The target was glyoxalase.

Target sequence: MSTDGIQGFCVETRNYGATAAFWRSFGFRAVLETDHGSGQWQHPAGGPYVFIVERHDGDPRTYPVLGVPDAAAFSPAREPDFAQPFTPQHWGVTQAFVRDPDGRYVSLEAPLPEGAGAGHGGHGGPSGASAHQGSGHHA

Starting nanobody (VHH), numbered sequentially along the chain: EVQLVESGGGLVQPGGSLTLSCAASGFTISNATLAWYRQAPGKKRELVAYIFIGGDKLYMKSVKGRFTISRDNAKNSVYLQMNSLRAEDTAVYYCAAIDLATSTKYWGQGTLVTVSS

Predicted complex (target, then binder):
């Protein structure tokens, strides 16, 4: 299986506070926030997260984030149009971007390999949690 | 061999404070993102705080303002200062490191924090 489905969406914005207020008005709550205009928002009813990130260059985009269980074993049914190959990120994933047929970006995120000590009481990597500090600047 | 060893957990009353420490060996933390996670009984492990290479920090909303993550690269250590503790903070706390030199995430063994009257 090539993906774990939609984990969340990245929502770029020119104004974090205003966009956060918009998502709050539909019942989303912040679960993680940085000190510089980004955060992960989730609805108490469940479902995919919304990661809001402030960005001042270019037009703000919205793109889905698909989970990939293992980047090294990633084998989709058709070869994707990669805008960026899987690249390790300092927040604990390896991330790729692909384009759909209309040129829209889709992010693919897989866990980094785990080293010694990884098996203690752990139940896998954080589900629905994302540390996208600076993530709006690398696409 | 890479190791992360947490210490400083224990029993504390609501409103109290604890400092957790995590000592790293087998790699140098200066090029790593460091994190604390926690796992309460019957719940999934959740991110508590990150400190990035450049010193920027990210917190779980429920702990922001109460918890402070810090790093001391000279001691190869990361810390979590926990203030104004609440019963819902009861969990096993895990140190983690994302080391870009090896493209690998490492976990510690965990330290138990119990907040109860």
């Amino acid at each position: 299986m090539s993906t774990d489905g939609i984990q969340g969406f990245c929502v770029e914005t020119r104004n974090y506070g205003a966009t956060a207020a918009f998502w709050r008005s539909f019942g989303f709550r912040a679960v993680l926030e940085t000190d510089h205009g980004s955060g992960q928002w989730q609805h108490p009813a469940g479902g995919p997260y919304v990661f809001i990130v402030e960005r001042h260059d270019g037009d703000p985009r919205t793109y889905p984030v698909l989970g990939v269980p293992d980047a090294a074993a990633f084998s989709p049914a058709r070869e994707p149009d990669f805008a960026q190959p899987f690249t390790p990120q300092h927040w604990g994933v390896t991330q790729a971007f692909v384009r759909d047929p209309d040129g829209r970006y889709v992010s693919l995120e897989a866990p980094l390999p785990e080293g010694a000590g990884a098996g203690h009481g752990g139940h896998g990597g954080p589900s629905g949690a994302s540390a996208h500090q600076g993530s709006g600047h690398h696409a | 061999e890479v190791q992360l060893v947490e210490s400083g957990g224990g029993l504390v009353q609501p409103g109290g404070s604890l400092t957790l420490s995590c000592a790293a060996s087998g790699f140098t933390i200066s090029n790593a993102t460091l994190a604390w996670y926690r796992q309460a009984p019957g719940k999934k492990r959740e991110l508590v705080a990150y400190i990035f290479i450049g010193g920027d920090k990210l917190y779980m909303k429920s702990v922001k303002g109460r918890f402070t993550i810090s790093r001391d690269n000279a001691k190869n250590s990361v810390y979590l200062q926990m203030n104004s503790l609440r019963a819902e903070d009861t969990a096993v706390y895990y140190c983690a490191a994302i080391d870009l030199a090896t493209s690998t995430k490492y976990w510690g063994q965990g330290t138990l924090v119990t907040v109860s009257s």

All structures and binding effects described here were predicted by computation, not measured in a laboratory.

## Trial 1: position 33

The first substitution was T to V at position 33, in the binder's CDR1. The starting design, the initial reference, had no reliable placement on the target, so the threonine's contacts were unknown. Versus the reference, the variant was predicted to bind worse. It could not be placed either, leaving no contacts to explain the cost of exchanging a hydroxyl for a methyl.

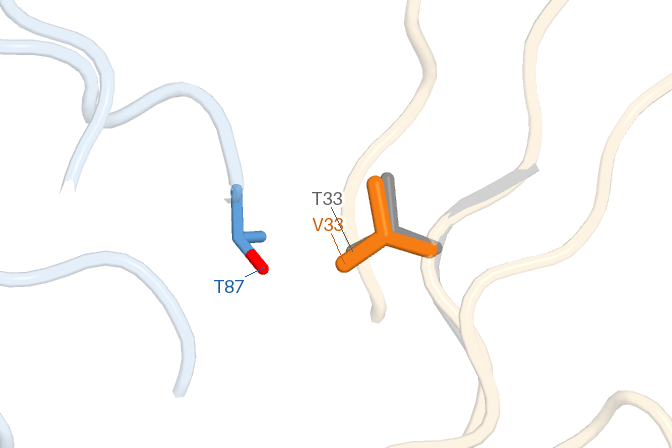
T to V at position 33 near target T87, with the old binder laid onto the new pose (old side chain gray, new orange, target blue). These views use one predicted model apiece and draw its polar contacts as dashes; the discussion ignores those that don't recur across predictions.

## Trial 2: position 33

The same threonine was changed again, T to N at position 33. Our calculations indicated that this disfavored complex formation. The binding mode remained unresolved, but polarity alone apparently could not replace threonine.

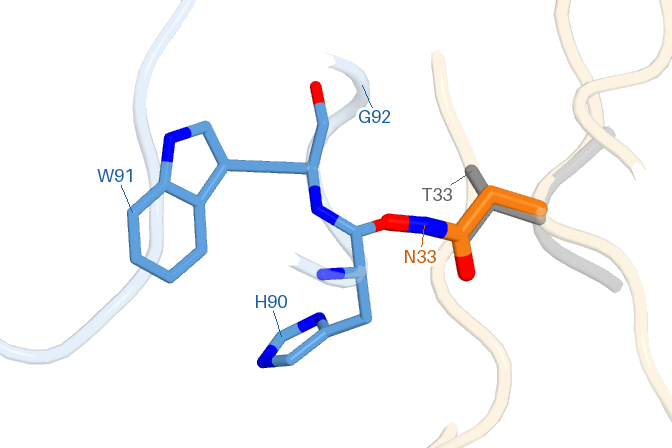
T to N at position 33, with target H90, W91 and G92.

## Trial 3: positions 56 and 103

This trial combined D to E at position 56 (CDR2) with S to A at position 103 (CDR3), neither of which had known contacts. Predicted affinity rose, and the variant became the reference. A defined complex emerged, with binder E56 lying against target H36 and hydrogen bonding to it, and binder A103 resting on target P88. Glutamate's longer reach and alanine's nonpolar match to proline may both have helped.

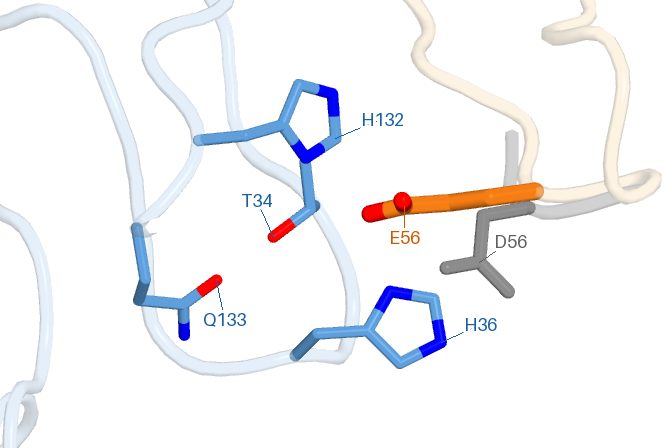
D to E at position 56, with target T34, H36, H132 and Q133.

## Trial 4: position 52

F to A at position 52 removed a CDR2 ring that lay against target H90 and W91. The variant was predicted to bind about as well as the reference and was not kept. Alanine only grazed target H90, and binder Y50 lost its hydrogen bond to the target's W91 backbone, suggesting that these contacts gave little net benefit.

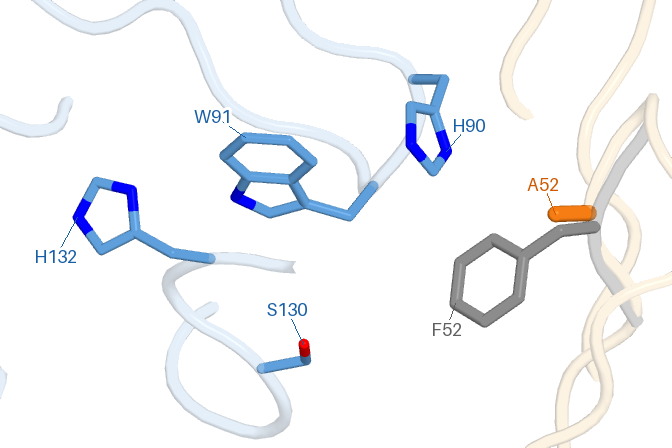
F to A at position 52, with target H90, W91, S130 and H132.

## Trial 5: position 98

I to Q at position 98 replaced a CDR3 side chain nestled against target H90 and G92. Calculations indicated that this strongly disfavored complex formation. The binder no longer had a reliable placement, perhaps because a flexible, polar amide could not reproduce isoleucine's hydrophobic fit.

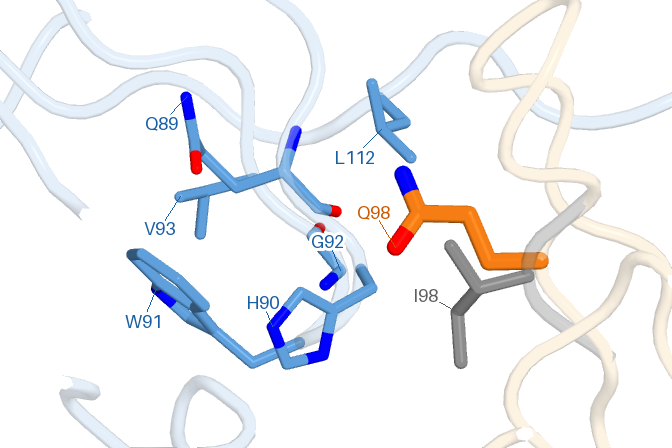
I to Q at position 98, laid onto the earlier design's pose, with target H90, W91, G92 and L112.

## Trial 6: positions 56 and 58

E to Y at position 56 accompanied L to I at position 58, both in CDR2. The glutamate had hydrogen bonded to target H36, and the leucine had contacted target L32 and T34. The result was a large loss of predicted affinity, with no dependable model of the complex. Either the bulky ring or isoleucine's branching near the backbone could have been responsible.

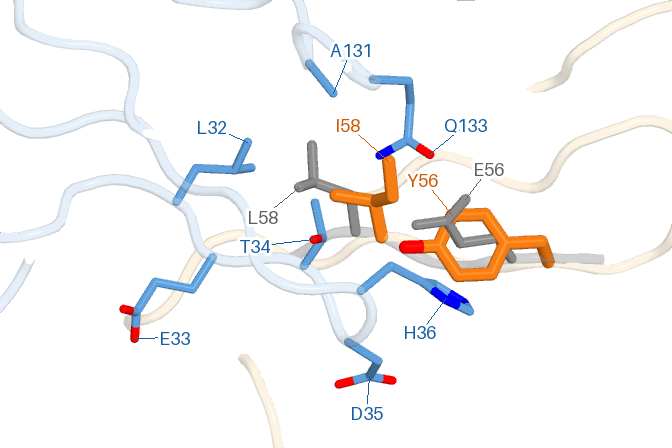
E to Y at position 56 and L to I at position 58, with target L32 through H36.

## Trial 7: position 58

L to A at position 58 shortened the side chain facing target L32 and T34. The variant was predicted to bind better than the reference and replaced it. Alanine kept both contacts, while the binder's K57 backbone gained a hydrogen bond to target D35 and binder K64 formed a salt bridge with target E33. The smaller residue probably let CDR2 settle closer to the target strand.

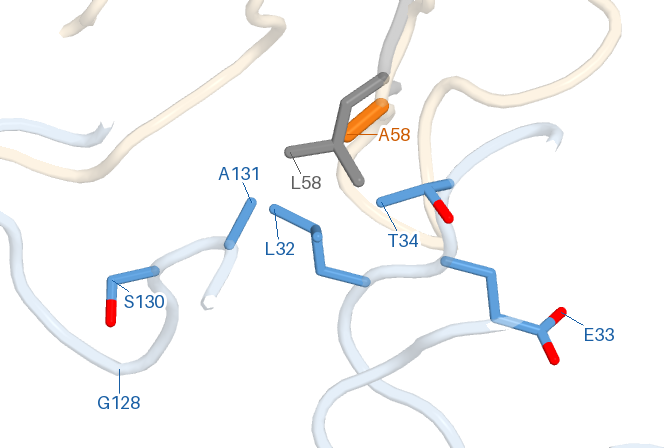
L to A at position 58, with target L32, E33 and T34.

## Trial 8: position 33

T to L at position 33 replaced a threonine that, in this reference, hydrogen bonded to the target's H90 backbone. In our calculations, complex formation was strongly disfavored, and the binder's placement became uncertain. Leucine's side chain cannot make that bond. Since valine and asparagine also fared poorly, the site probably needed a compact, well-positioned hydroxyl.

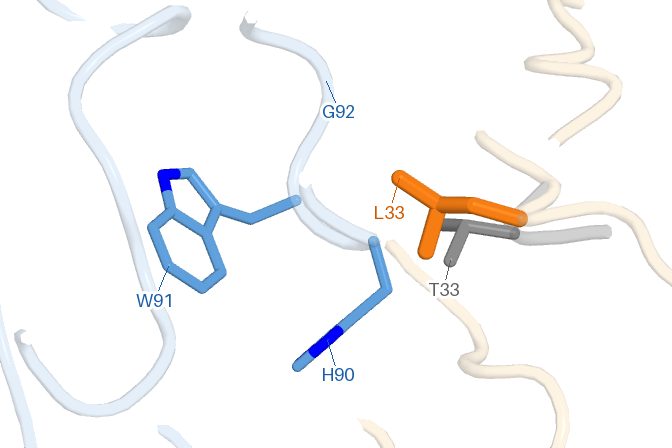
T to L at position 33, with target H90, W91 and G92.

## Trial 9: positions 56 and 98

E to L at position 56 was paired with I to Y at position 98. The glutamate had touched target H36, and the isoleucine target H90 and G92. Predicted affinity fell sharply, and no clear binding mode remained. Tyrosine may have fitted isoleucine's niche poorly, though losing the glutamate could also have mattered.

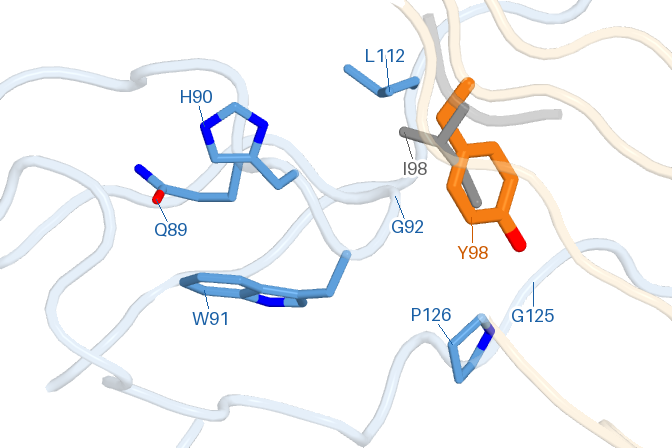
I to Y at position 98, with target H90, W91, G92 and L112.

## Trial 10: positions 59 and 105

The substitutions were Y to H at position 59 (CDR2) and K to L at position 105 (CDR3). Both old residues made backbone-to-backbone hydrogen bonds, the tyrosine with target E33 and the lysine with target P113 and G115. Predicted binding roughly matched the reference, which was retained. Those bonds survived, and binder M60 gained contact with target L32. The changes were probably tolerated because the main chain did the bonding.

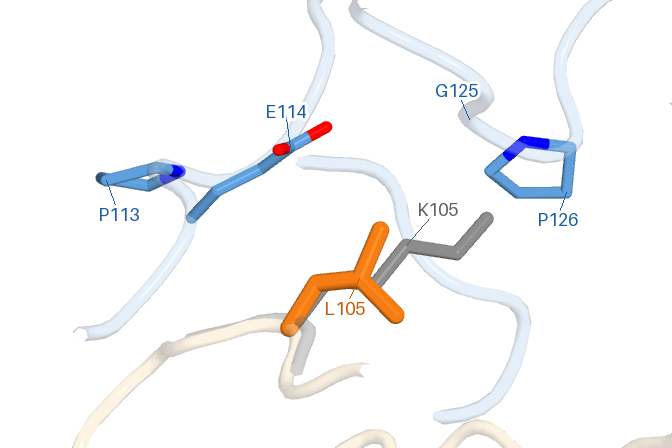
K to L at position 105, with target P113, E114, G125 and P126.

## Trial 11: positions 52 and 59

F to A at position 52 was combined with Y to M at position 59. The phenylalanine had leaned on target H90, and the tyrosine's backbone had paired with target E33. Our calculations indicated that the pair strongly favored complex formation, and the variant became the reference.

Binder M59 kept the backbone pairing, and A52 only brushed target H90. That histidine gained a hydrogen bond from binder T33 and contact with binder Y50, which lost its bond to the target's W91 backbone. Removing the phenyl ring may have let these neighbors close around the histidine. However, alanine alone had been neutral on an earlier reference, so neither substitution could take sole credit.

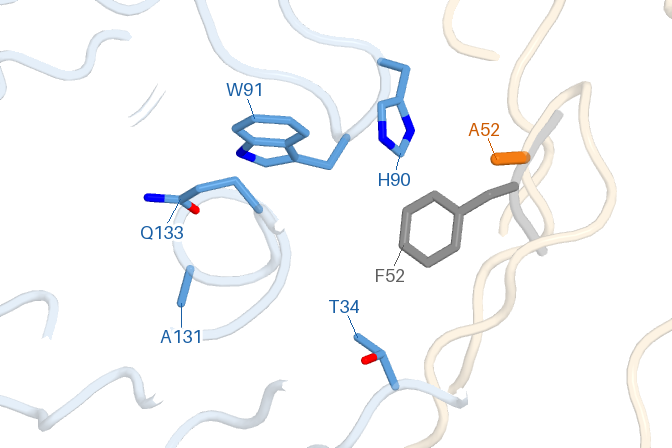
F to A at position 52, with target T34, H90 and W91.

## Trial 12: positions 58 and 105

A to L at position 58 came with K to E at position 105. The alanine had sat against target L32 and T34, and the lysine's backbone had bonded to target P113 and G115. The variant showed a large predicted affinity loss and could not be reliably positioned. Restored bulk at position 58 was a plausible cause, although the charge reversal may have contributed.

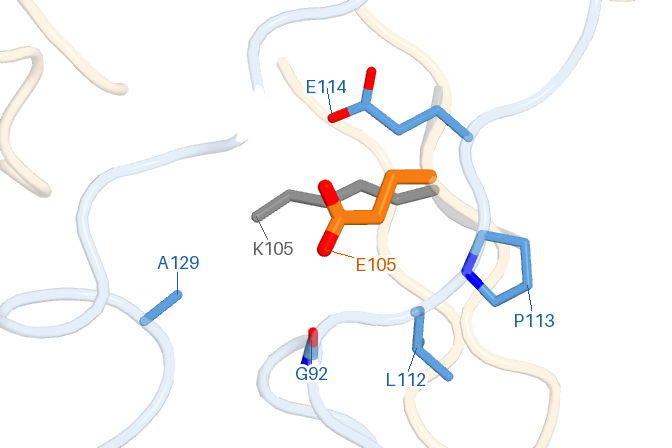
K to E at position 105, laid onto the earlier design's pose, with target L112, P113 and E114.

## Trial 13: positions 50 and 59

Y to L at position 50 joined M to H at position 59, both in CDR2. The tyrosine had rested against target H90, and the methionine's backbone had paired with target E33. Versus the reference, the variant was predicted to bind far worse. Histidine preserved the pairing, but leucine made only a glancing contact with target W91. Losing the aromatic partner of target H90 was a likely reason, though it was not tested alone.

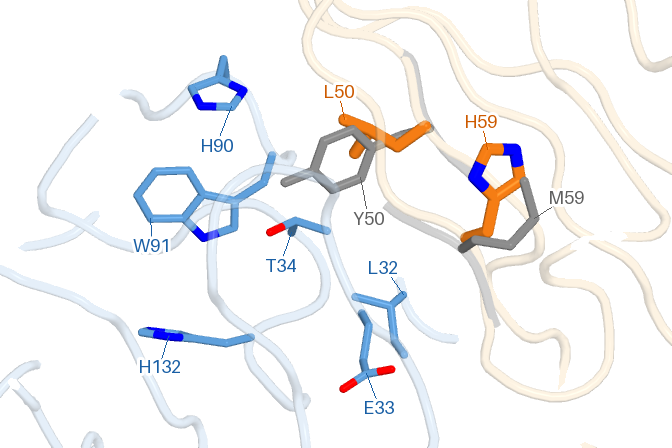
Y to L at position 50 and M to H at position 59, with target E33, H90 and W91.

## Trial 14: position 58

A to S at position 58 added a hydroxyl to the methyl group touching target L32 and T34. Calculations indicated that this strongly disfavored complex formation. Serine only skimmed target L32, E33 and T34. Small size was apparently insufficient, perhaps because burying a hydroxyl without a hydrogen-bond partner is costly.

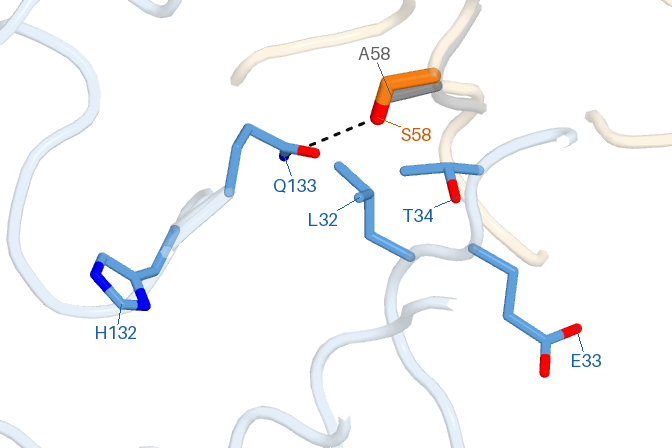
A to S at position 58, with target L32, E33 and T34.

## Trial 15: position 54

G to D at position 54 altered a CDR2 residue with no persistent target contact. Predicted affinity was about level, and the reference stayed. Aspartate lightly touched target H36 and binder E56 gained contact with target T34, while binder Y50 lost contact with target H90. These shifts may have offset one another.

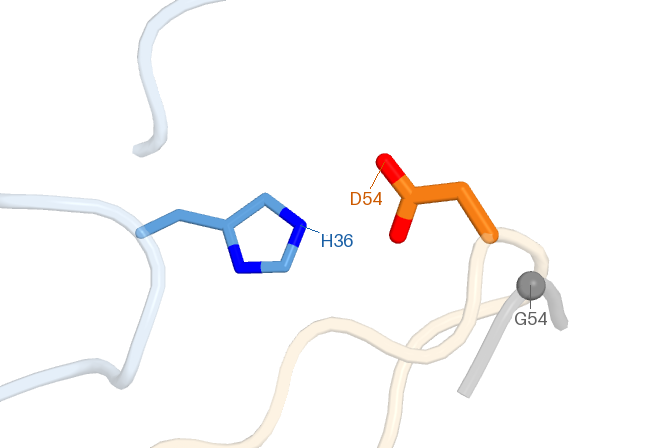
G to D at position 54, with target H36.

## Trial 16: positions 50 and 58

Y to I at position 50 was tried with A to M at position 58. The tyrosine had contacted target H90, and the alanine target L32 and T34. The variant was predicted to bind worse than the reference. Isoleucine only grazed target A131 and Q133, while methionine reached target L32, E33, T34, F51 and A131. Its wider contacts may have reflected crowding, or failed to make up for the missing ring.

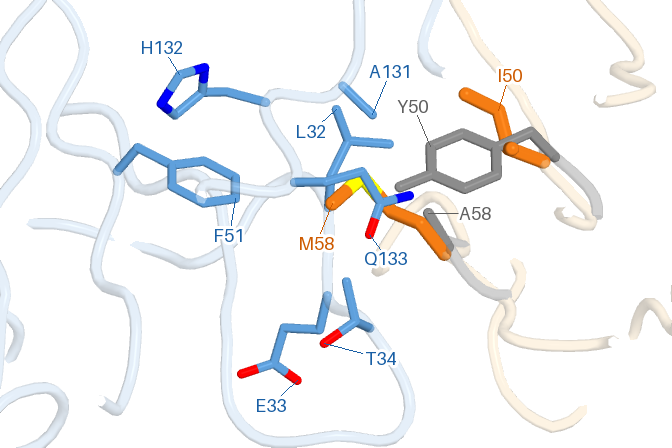
A to M at position 58 and Y to I at position 50, with target L32, T34, F51, A131 and Q133.

## Trial 17: positions 54 and 58

G to R at position 54 accompanied A to L at position 58. The glycine had no lasting target partner, whereas the alanine met target L32 and T34. Our calculations indicated that the pair strongly disfavored complex formation. Arginine found no stable partner, leucine kept alanine's contacts and added target A131, and binder Y50 lost contact with target H90. Bulk at position 58 may have shifted CDR2, though an effect of arginine could not be excluded.

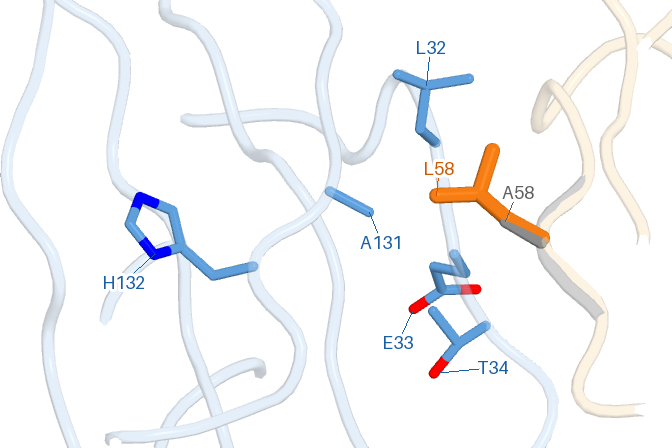
A to L at position 58, with target L32, T34 and A131.

## Overall design and lessons

The best design came from trial 11 and was predicted to bind far better than the start, with moderate confidence in its modelled interface. It carried F to A at position 52, D to E at position 56, L to A at position 58, Y to M at position 59 and S to A at position 103.

Final sequence: EVQLVESGGGLVQPGGSLTLSCAASGFTISNATLAWYRQAPGKKRELVAYIAIGGEKAMMKSVKGRFTISRDNAKNSVYLQMNSLRAEDTAVYYCAAIDLATATKYWGQGTLVTVSS

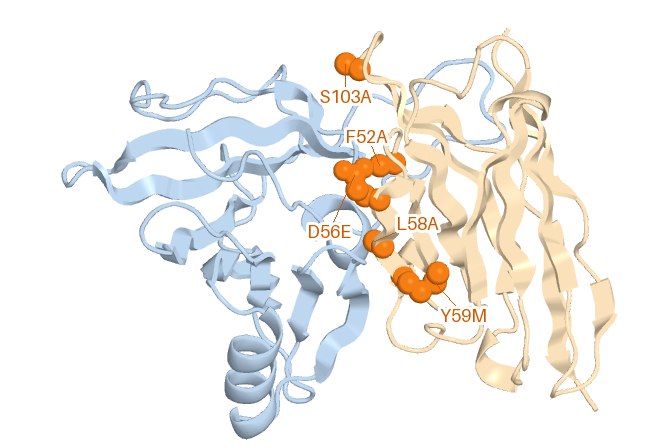
The whole final complex, with the target pale blue, the binder pale orange and side chains that differ from the start as orange spheres.

The predictions favored a binder that engaged three stretches of the target. Along target V31 to H36, binder K57, M59 and K61 paired backbone to backbone, supported by E56 against target H36 and a salt bridge from binder K61 to target E33. Position 58 did best with small, nonpolar alanine.

Around target P88 to G92, the models favored surrounding H90 with a threonine hydroxyl at binder position 33, an aromatic ring at 50 and aliphatic side chains at 98 and 100. Alanines at 52 and 103 suited this region, though each improved the design only as part of a pair. At target P113 to G115, binder position 105 supplied backbone hydrogen bonds, while binder W107 hydrogen bonded to target E114.

The predictions argued against replacing binder T33 or I98 and against a bulky or polar residue at position 58. Less directly, they also argued against exchanging binder Y50 for an aliphatic side chain.